# Shaping a minibinder against a Rhodococcus DUF2716 protein

The target is a DUF2716 domain-containing protein from Rhodococcus.

Target sequence: MTEPTPSITFDLRAPTDVAGAWSSRFDAVNAEALRCFVTEFADDPIFVVLDWQHTCSRLDAAVHASTPDTEWRVPVYPNGDYYIFLRDDLSEGTFGHPWEQSLCVFGERLLASLGRTLATWLPVTRIDGRRPEDT

Starting binder: MSPAARRRKARARPLLAFVRSAAEDERRKGPLSDREARSIVNFFGRQLQALVEGNDDLEGVSRAILQ

Folding the sequences together gives this model.
Amino acid sequence: MTEPTPSITFDLRAPTDVAGAWSSRFDAVNAEALRCFVTEFADDPIFVVLDWQHTCSRLDAAVHASTPDTEWRVPVYPNGDYYIFLRDDLSEGTFGHPWEQSLCVFGERLLASLGRTLATWLPVTRIDGRRPEDT
Amino acid sequence: MSPAARRRKARARPLLAFVRSAAEDERRKGPLSDREARSIVNFFGRQLQALVEGNDDLEGVSRAILQ
């Protein structure tokens, strides 16, 4: 599968049937993504948000993180459509796949931060677009 | 094209290939029609091209400012 490099795609499918686990994972992934967006890109924490069939936007991650109302209008965790979060230079970002229920993290900075955390929470589906044990 | 734009273009290519692959998978599985799969690729292709050319295009990018 062609994916940006370097990248890791994580499996978001719940291993159990607990609906609360999904909501908790949803909140956890979005919160960690936001923390990493702010910390890794502190000088200019702006991401382009691409949302198929809807309005694309720019996220100021620092403003979002400092706002008491933390509701996401377009979340990093995919909940309905393909969502892409991108740096303006296209070097770093995330790709949320709602049907596969996966999140691809790409770029050296995000992999060293968000990717490292998610690797302790979630199974890995692909690395650099390749399944680890696929033939 | 500036050196920065060339770098963005090179980075956009695998992202668009990723989108094409994802849309084709969902077309084969049945949730997406052929038209919807093409719409996905065309949509992200336009946005990625606008970013390659520079995100100062107020019509292409500023129309996407929400949140």

None of these binders has been made or tested; structures and binding outcomes alike are predictions.

## Helix 1 and the target's loops

Q: Round 1 tries R8Y. Would this variant bind more weakly than the starting design, or more strongly?

A: More weakly, the prediction says. Binder Arg8 rests against target Asp89 and Leu90, whereas tyrosine finds no lasting contact, and nearby binder Arg11 loses its hydrogen bond to the target's Asp89 backbone. A flexible, positive side chain probably suits this acidic loop better than a rigid ring. The start remains the parent sequence, the design on which the next substitution is made.

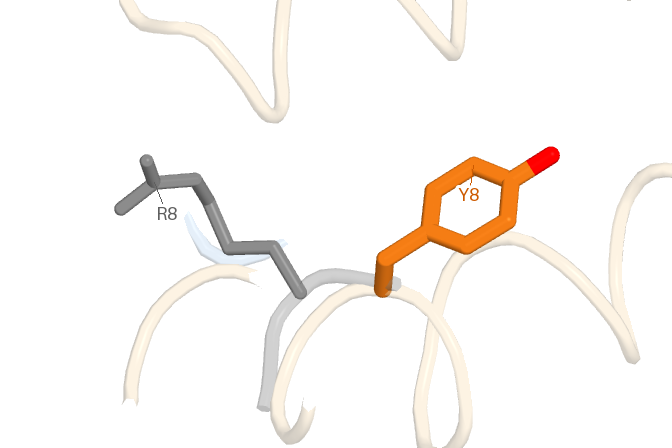
R8Y, with the old side chain gray and the new orange; target residues, blue in other close-ups, are too distant to draw. Dashes in these pictures mark polar contacts in a single prediction; the text goes by what most predictions agree on, which may be fewer bonds.

Q: Should D25M be adopted to improve affinity?

A: It is optional, since predicted binding seems unaffected. Binder Asp25 only grazes target Met1, while methionine reaches target His97 and Glu100. The added contact brings no clear benefit, so the binder keeps Asp25.

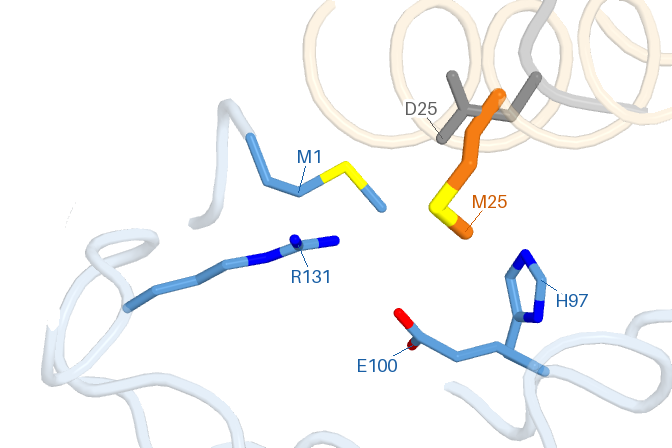
D25M with target Met1, His97, Glu100 and Arg131.

## Helix 2 and the loop before it

Q: Would the F44S variant bind better or worse than the parent sequence?

A: Worse, as modelled. Binder Phe44 lies among target Leu50, Trp52, Tyr82 and Ile84, but serine merely brushes Trp52. A small polar side chain probably leaves this hydrophobic patch uncovered, and the substitution is dropped.

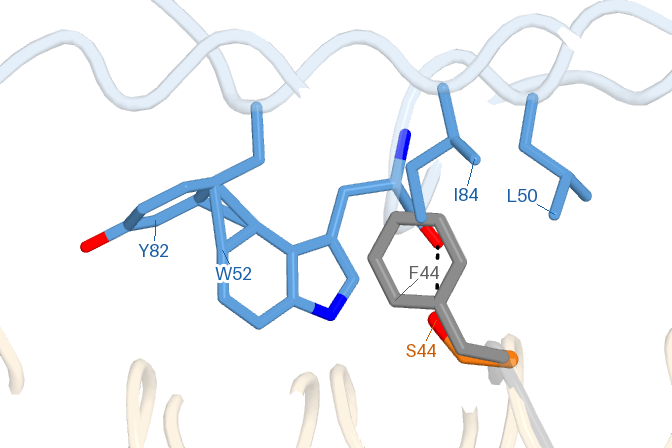
F44S with target Leu50, Trp52, Tyr82 and Ile84.

Q: Is binding enhanced by P31T?

A: Yes, it is predicted to be, and P31T enters the parent sequence. In this binder loop, proline and threonine both lean on target Trp99, so the contacts do not explain the gain. Releasing proline's backbone constraint may let the loop settle more comfortably.

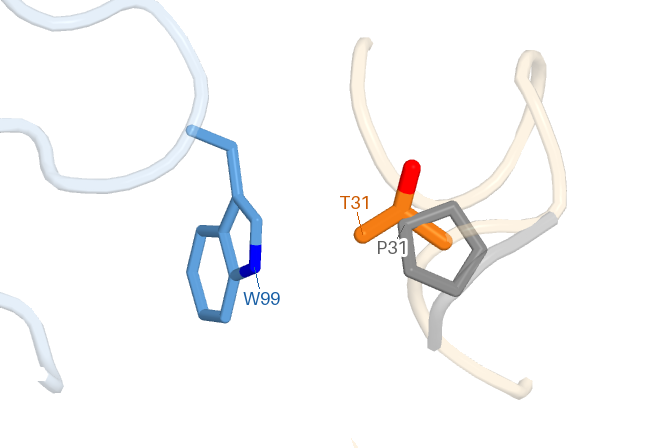
P31T beside target Trp99.

Q: Does the F44Y variant of round 5 bind less well than the parent sequence?

A: No, it is expected to bind about as well. Tyrosine keeps the ring's contacts and adds hydrogen bonds to the backbone of target Trp52 and Tyr82. These may only repay the cost of taking a hydroxyl out of water. Binder Phe44 stays.

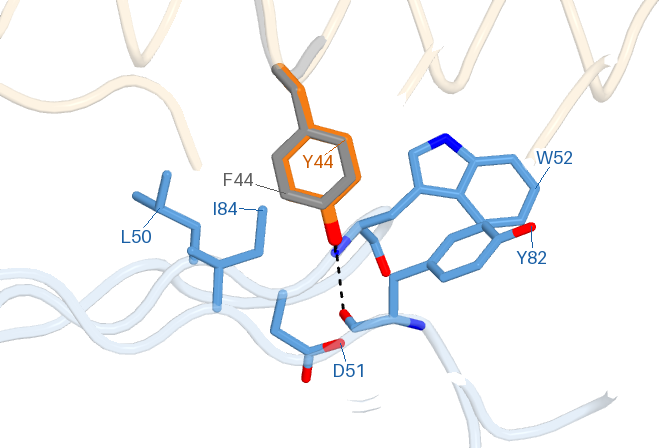
F44Y among target Leu50, Trp52, Tyr82 and Ile84.

## The binder's C-terminus and the patch around target Trp52

Q: Can anyone tell me whether Q67M improves affinity?

A: Computed affinity holds steady. The binder's last residue, Gln67, touches target Arg73 and hydrogen-bonds to its backbone, while methionine just skims target Thr67. A bond at a presumably mobile chain end seems to be worth little. The substitution is not kept.

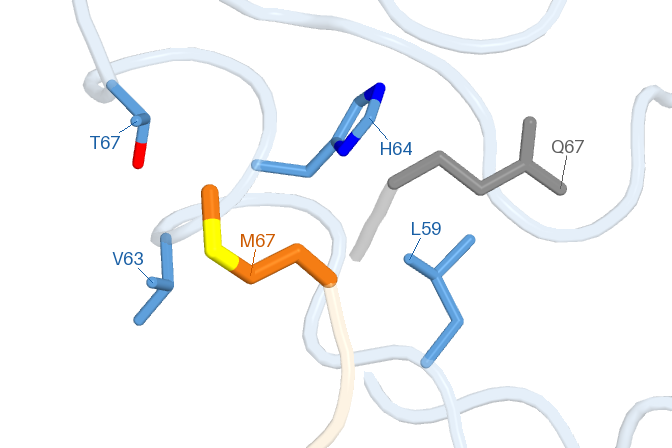
Q67M near target Leu59, Val63, His64 and Thr67.

Q: Would F43N make binding weaker or stronger?

A: Weaker, by prediction, so it is set aside. On helix 2, binder Phe43 covers target Asp51, Trp52 and Cys56. Asparagine trades that packing for a hydrogen bond to the Trp52 backbone, while binder Ser39 loses its bond to that tryptophan and binder Gly60 its backbone bond to target Cys56. The new polar contact apparently cannot replace the ring.

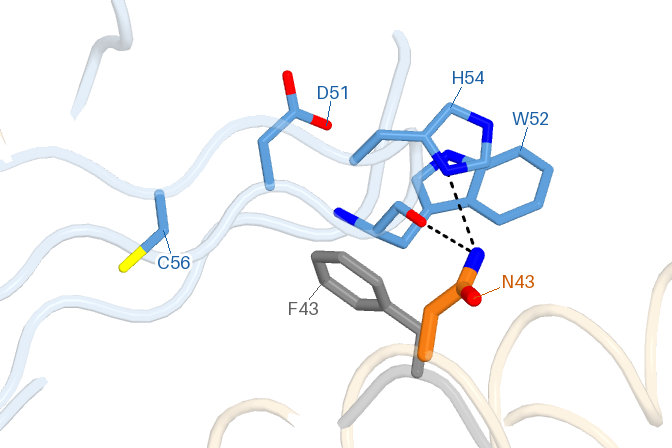
F43N with target Asp51, Trp52, His54 and Cys56.

Q: Should L66N go forward from round 8?

A: It need not, and does not, as modelled binding seems unaffected. Binder Leu66, on helix 3, meets target Leu59, and asparagine holds no stable contact. This peripheral packing appears dispensable.

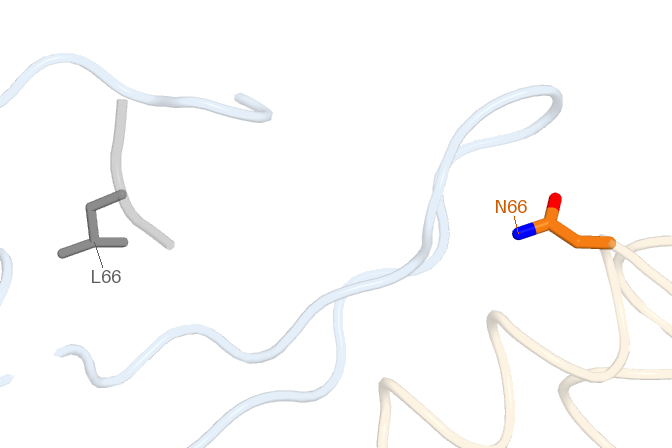
L66N, with no target residue near enough to draw.

## Helix 1, from the target's N-terminus to its Asp89 loop

Q: Would the F18M variant bind better or worse than the parent sequence?

A: Better, according to the prediction, and F18M joins P31T. Methionine retains binder Phe18's contacts with target Glu3, Pro4 and Phe95 but gives up target Met1 and Cys104. Meanwhile binder Ser21 gains packing and a hydrogen bond to the backbone of target Thr2, and binder Ala22 reaches target Met1. A slimmer, flexible side chain may let the target's N-terminus lie more snugly along the helix.

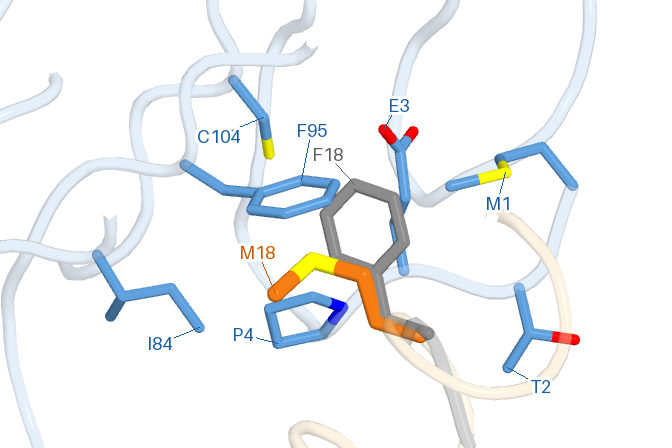
F18M with the target's N-terminal residues, Ile84, Phe95 and Cys104.

Q: Does R11Q enhance binding?

A: No, computed binding is essentially unaltered. Binder Arg11 forms a salt bridge with target Asp89 and a hydrogen bond to its backbone. Glutamine loses both but still lies against target Leu90 and Ser91. Water may compete well for those polar partners, making the loss cheap. Arginine stays.

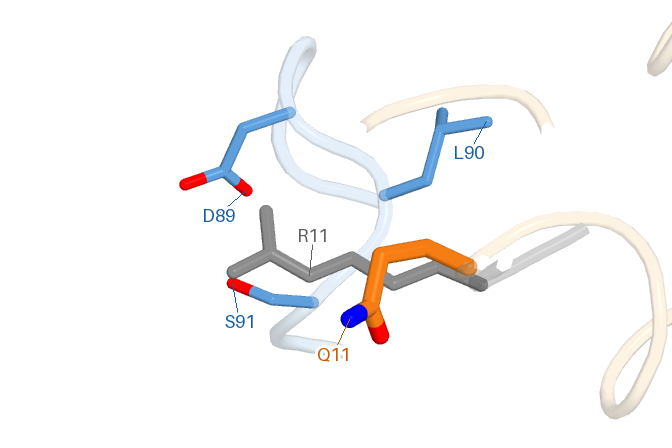
R11Q with target Asp89, Leu90 and Ser91.

## Helices 2 and 3 around target Cys56

Q: Does the S62F variant bind less well than the parent sequence?

A: No, it is predicted to bind just as well. On helix 3, binder Ser62 lightly touches target Thr55 and Cys56, whereas phenylalanine rests on target Arg58 and Leu59. Extra bulk here earns nothing evident and is not carried forward.

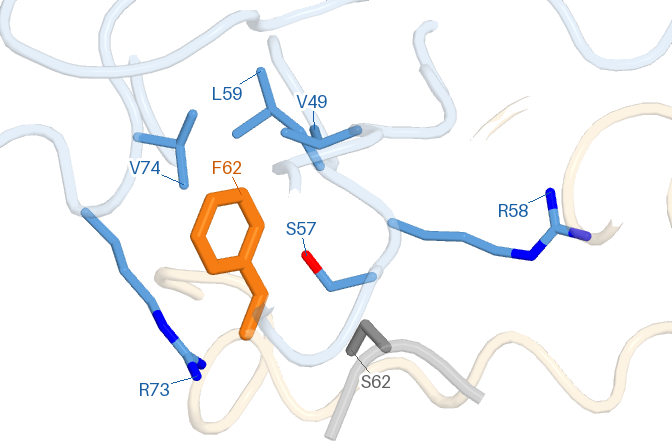
S62F near target Ser57, Arg58, Leu59 and their neighbours.

Q: Would someone kindly tell me whether Q47M, in round 12, improves affinity?

A: Yes, predicted affinity improves, and Q47M joins P31T and F18M. Both side chains reach from helix 2 to target Leu50 and Cys56, but nonpolar methionine probably matches them better than an amide does. New contacts also appear further along the binder: its Asp56 backbone bonds to target Arg58, its Leu58 meets target Val48, and its Glu59 pairs backbone to backbone with target Cys56.

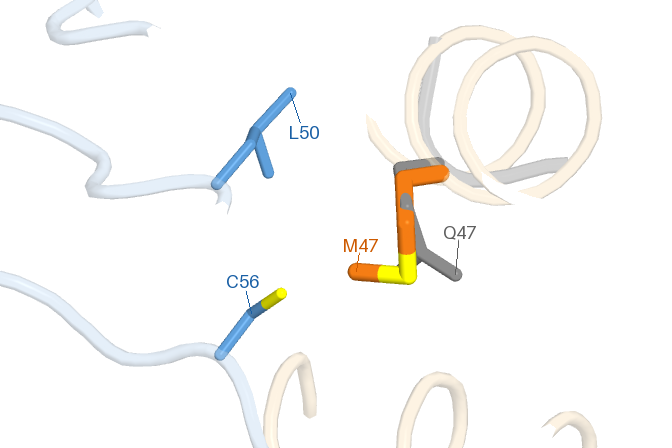
Q47M against target Leu50 and Cys56.

Q: Would the L66S variant bind more weakly or more strongly?

A: Probably neither, as the predictions are roughly equal. In this parent sequence, binder Leu66 sits against target Gln53 and His54, which serine scarcely reaches. As with asparagine, losing leucine's packing seems to cost little. The parent sequence is unchanged.

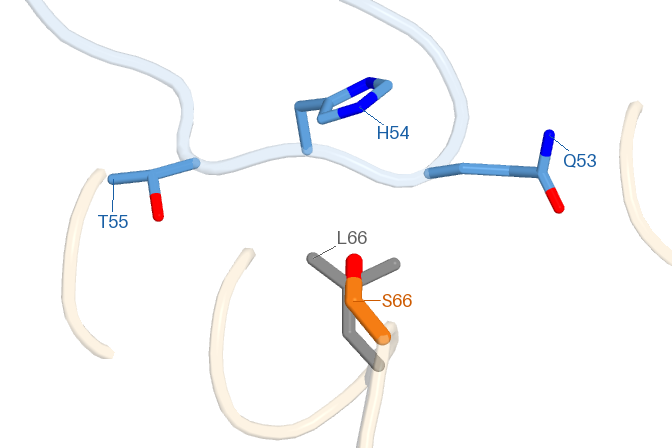
L66S with target Gln53, His54 and Thr55.

## The margins of helices 1 and 3

Q: Should A23S be taken into the next round?

A: It is optional, with no apparent effect on modelled binding, and it is left out. Alanine and serine at this helix 1 position both hardly reach target Tyr82, so the hydroxyl probably has little to work with.

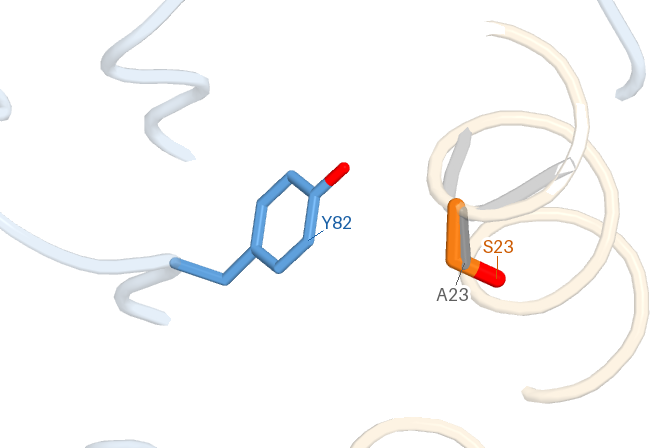
A23S near target Tyr82.

Q: Would E59V bind better or worse than the parent sequence?

A: Neither, as it is computed to be about the same. Valine loses binder Glu59's contact with target Ser57 but keeps the packing against target Thr55 and the main-chain hydrogen bond with target Cys56. That bond needs no particular side chain, which may explain the tolerance. Glutamate is retained.

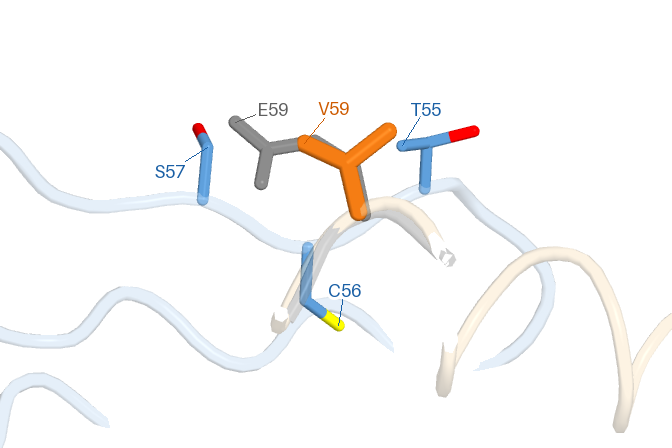
E59V with target Thr55, Cys56 and Ser57.

Q: Is binding enhanced by R11S in round 16?

A: No, the prediction hardly moves. Serine keeps only binder Arg11's contact with target Leu90, a residue that binder Leu15 now also touches. The salt bridge again looks expendable, though the substitution is not adopted.

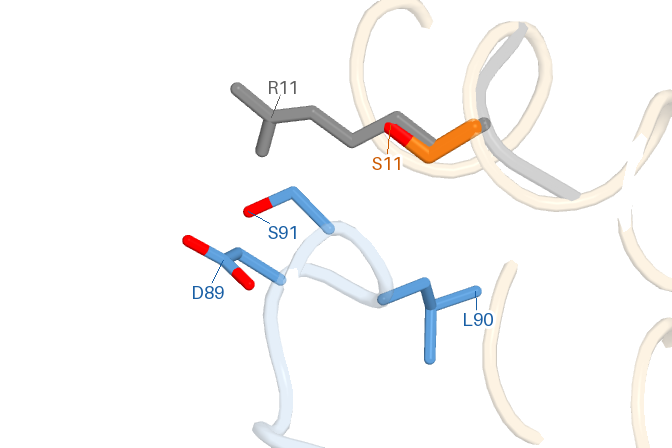
R11S beside target Asp89, Leu90 and Ser91.

Q: Does the R11H variant bind less well?

A: No, it is expected to do just as well. Like glutamine, histidine contacts target Leu90 and Ser91 without bonding to target Asp89. Arginine remains, but the position seems to accept polar side chains of quite different sizes.

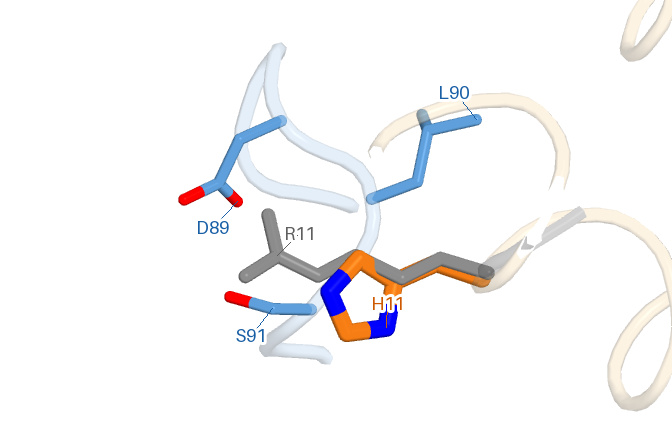
R11H near target Asp89, Leu90 and Ser91.

## Helix 2 against target Trp52 and Tyr82

Q: Could you tell me whether I40L improves affinity?

A: Modelled affinity is steady. Leucine, like binder Ile40, nestles against target Trp52 and Tyr82, so either aliphatic shape seems to serve. Binder Thr31 and Leu32 lose touch with target Trp99 without evident penalty. Isoleucine stays.

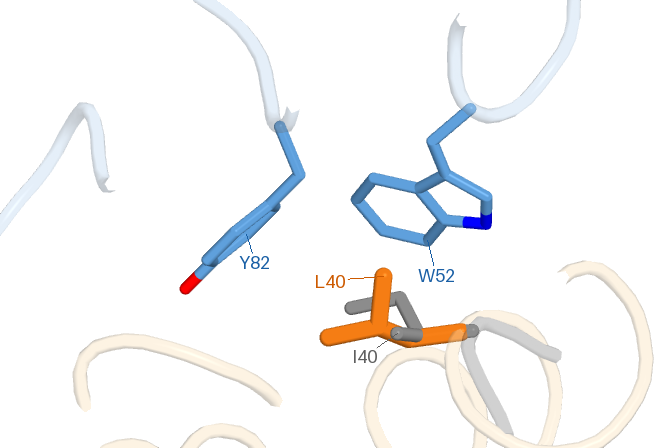
I40L against target Trp52 and Tyr82.

Q: Would the F44N variant bind more weakly or more strongly than the parent sequence?

A: Far more weakly, by prediction, and it is discarded. Asparagine only grazes target Leu50, Trp52 and Ile84 and no longer reaches target Tyr82. Binder Ser21 also loses its hold on target Thr2. Alongside the serine and tyrosine results, this suggests that the patch needs a large ring to cover it. The contacts do not establish why asparagine costs more than serine, which was tried on a different parent sequence.

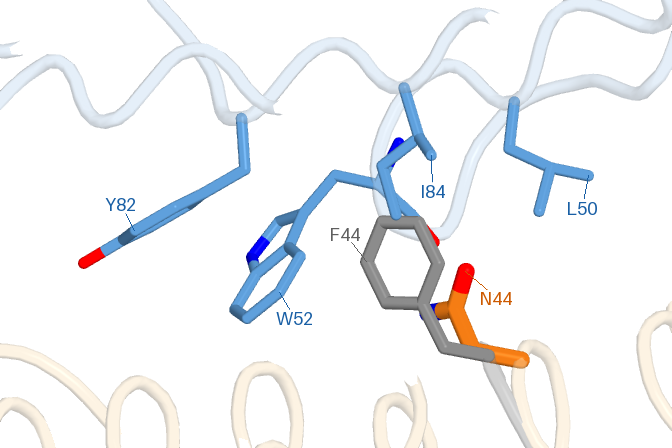
F44N with target Leu50, Trp52, Tyr82 and Ile84.

## The whole interface

The best design carries P31T, F18M and Q47M. It is predicted to bind far better than the start, with a confidently modelled interface.

Final binder: MSPAARRRKARARPLLAMVRSAAEDERRKGTLSDREARSIVNFFGRMLQALVEGNDDLEGVSRAILQ

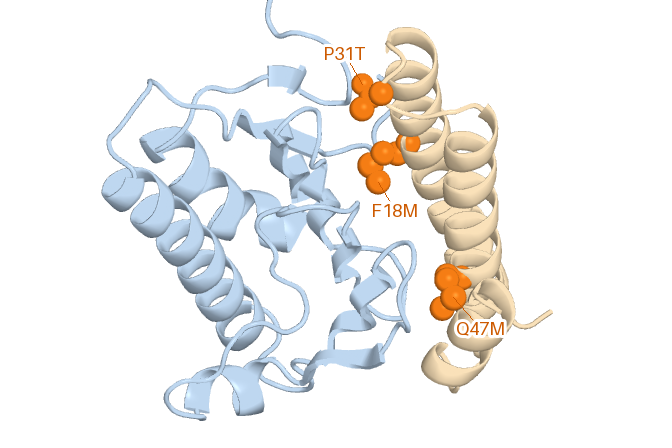
The final complex, target pale blue and binder pale orange, with the side chains from P31T, F18M and Q47M as orange spheres.

Q: What does this target want from a binder?

A: The predictions favor a hydrophobic face on helix 2. Binder position 44 calls for an aromatic ring, phenylalanine or tyrosine, against target Leu50, Trp52, Tyr82 and Ile84. Beside it, binder Phe43 covers target Trp52 and Cys56, methionine outperforms glutamine at binder position 47, and isoleucine or leucine serves at 40.

Elsewhere on the binder, they favor methionine over phenylalanine at 18, facing the target's N-terminus and Phe95, threonine over proline at 31, and arginine over tyrosine at 8.

The main thing to avoid is a small polar residue at binder position 43 or 44. Binder positions 11, 23, 25, 59, 62, 66 and 67 tolerate the substitutions tried, even when a salt bridge disappears or new packing forms, so a contact's mere presence says little about its worth to predicted binding.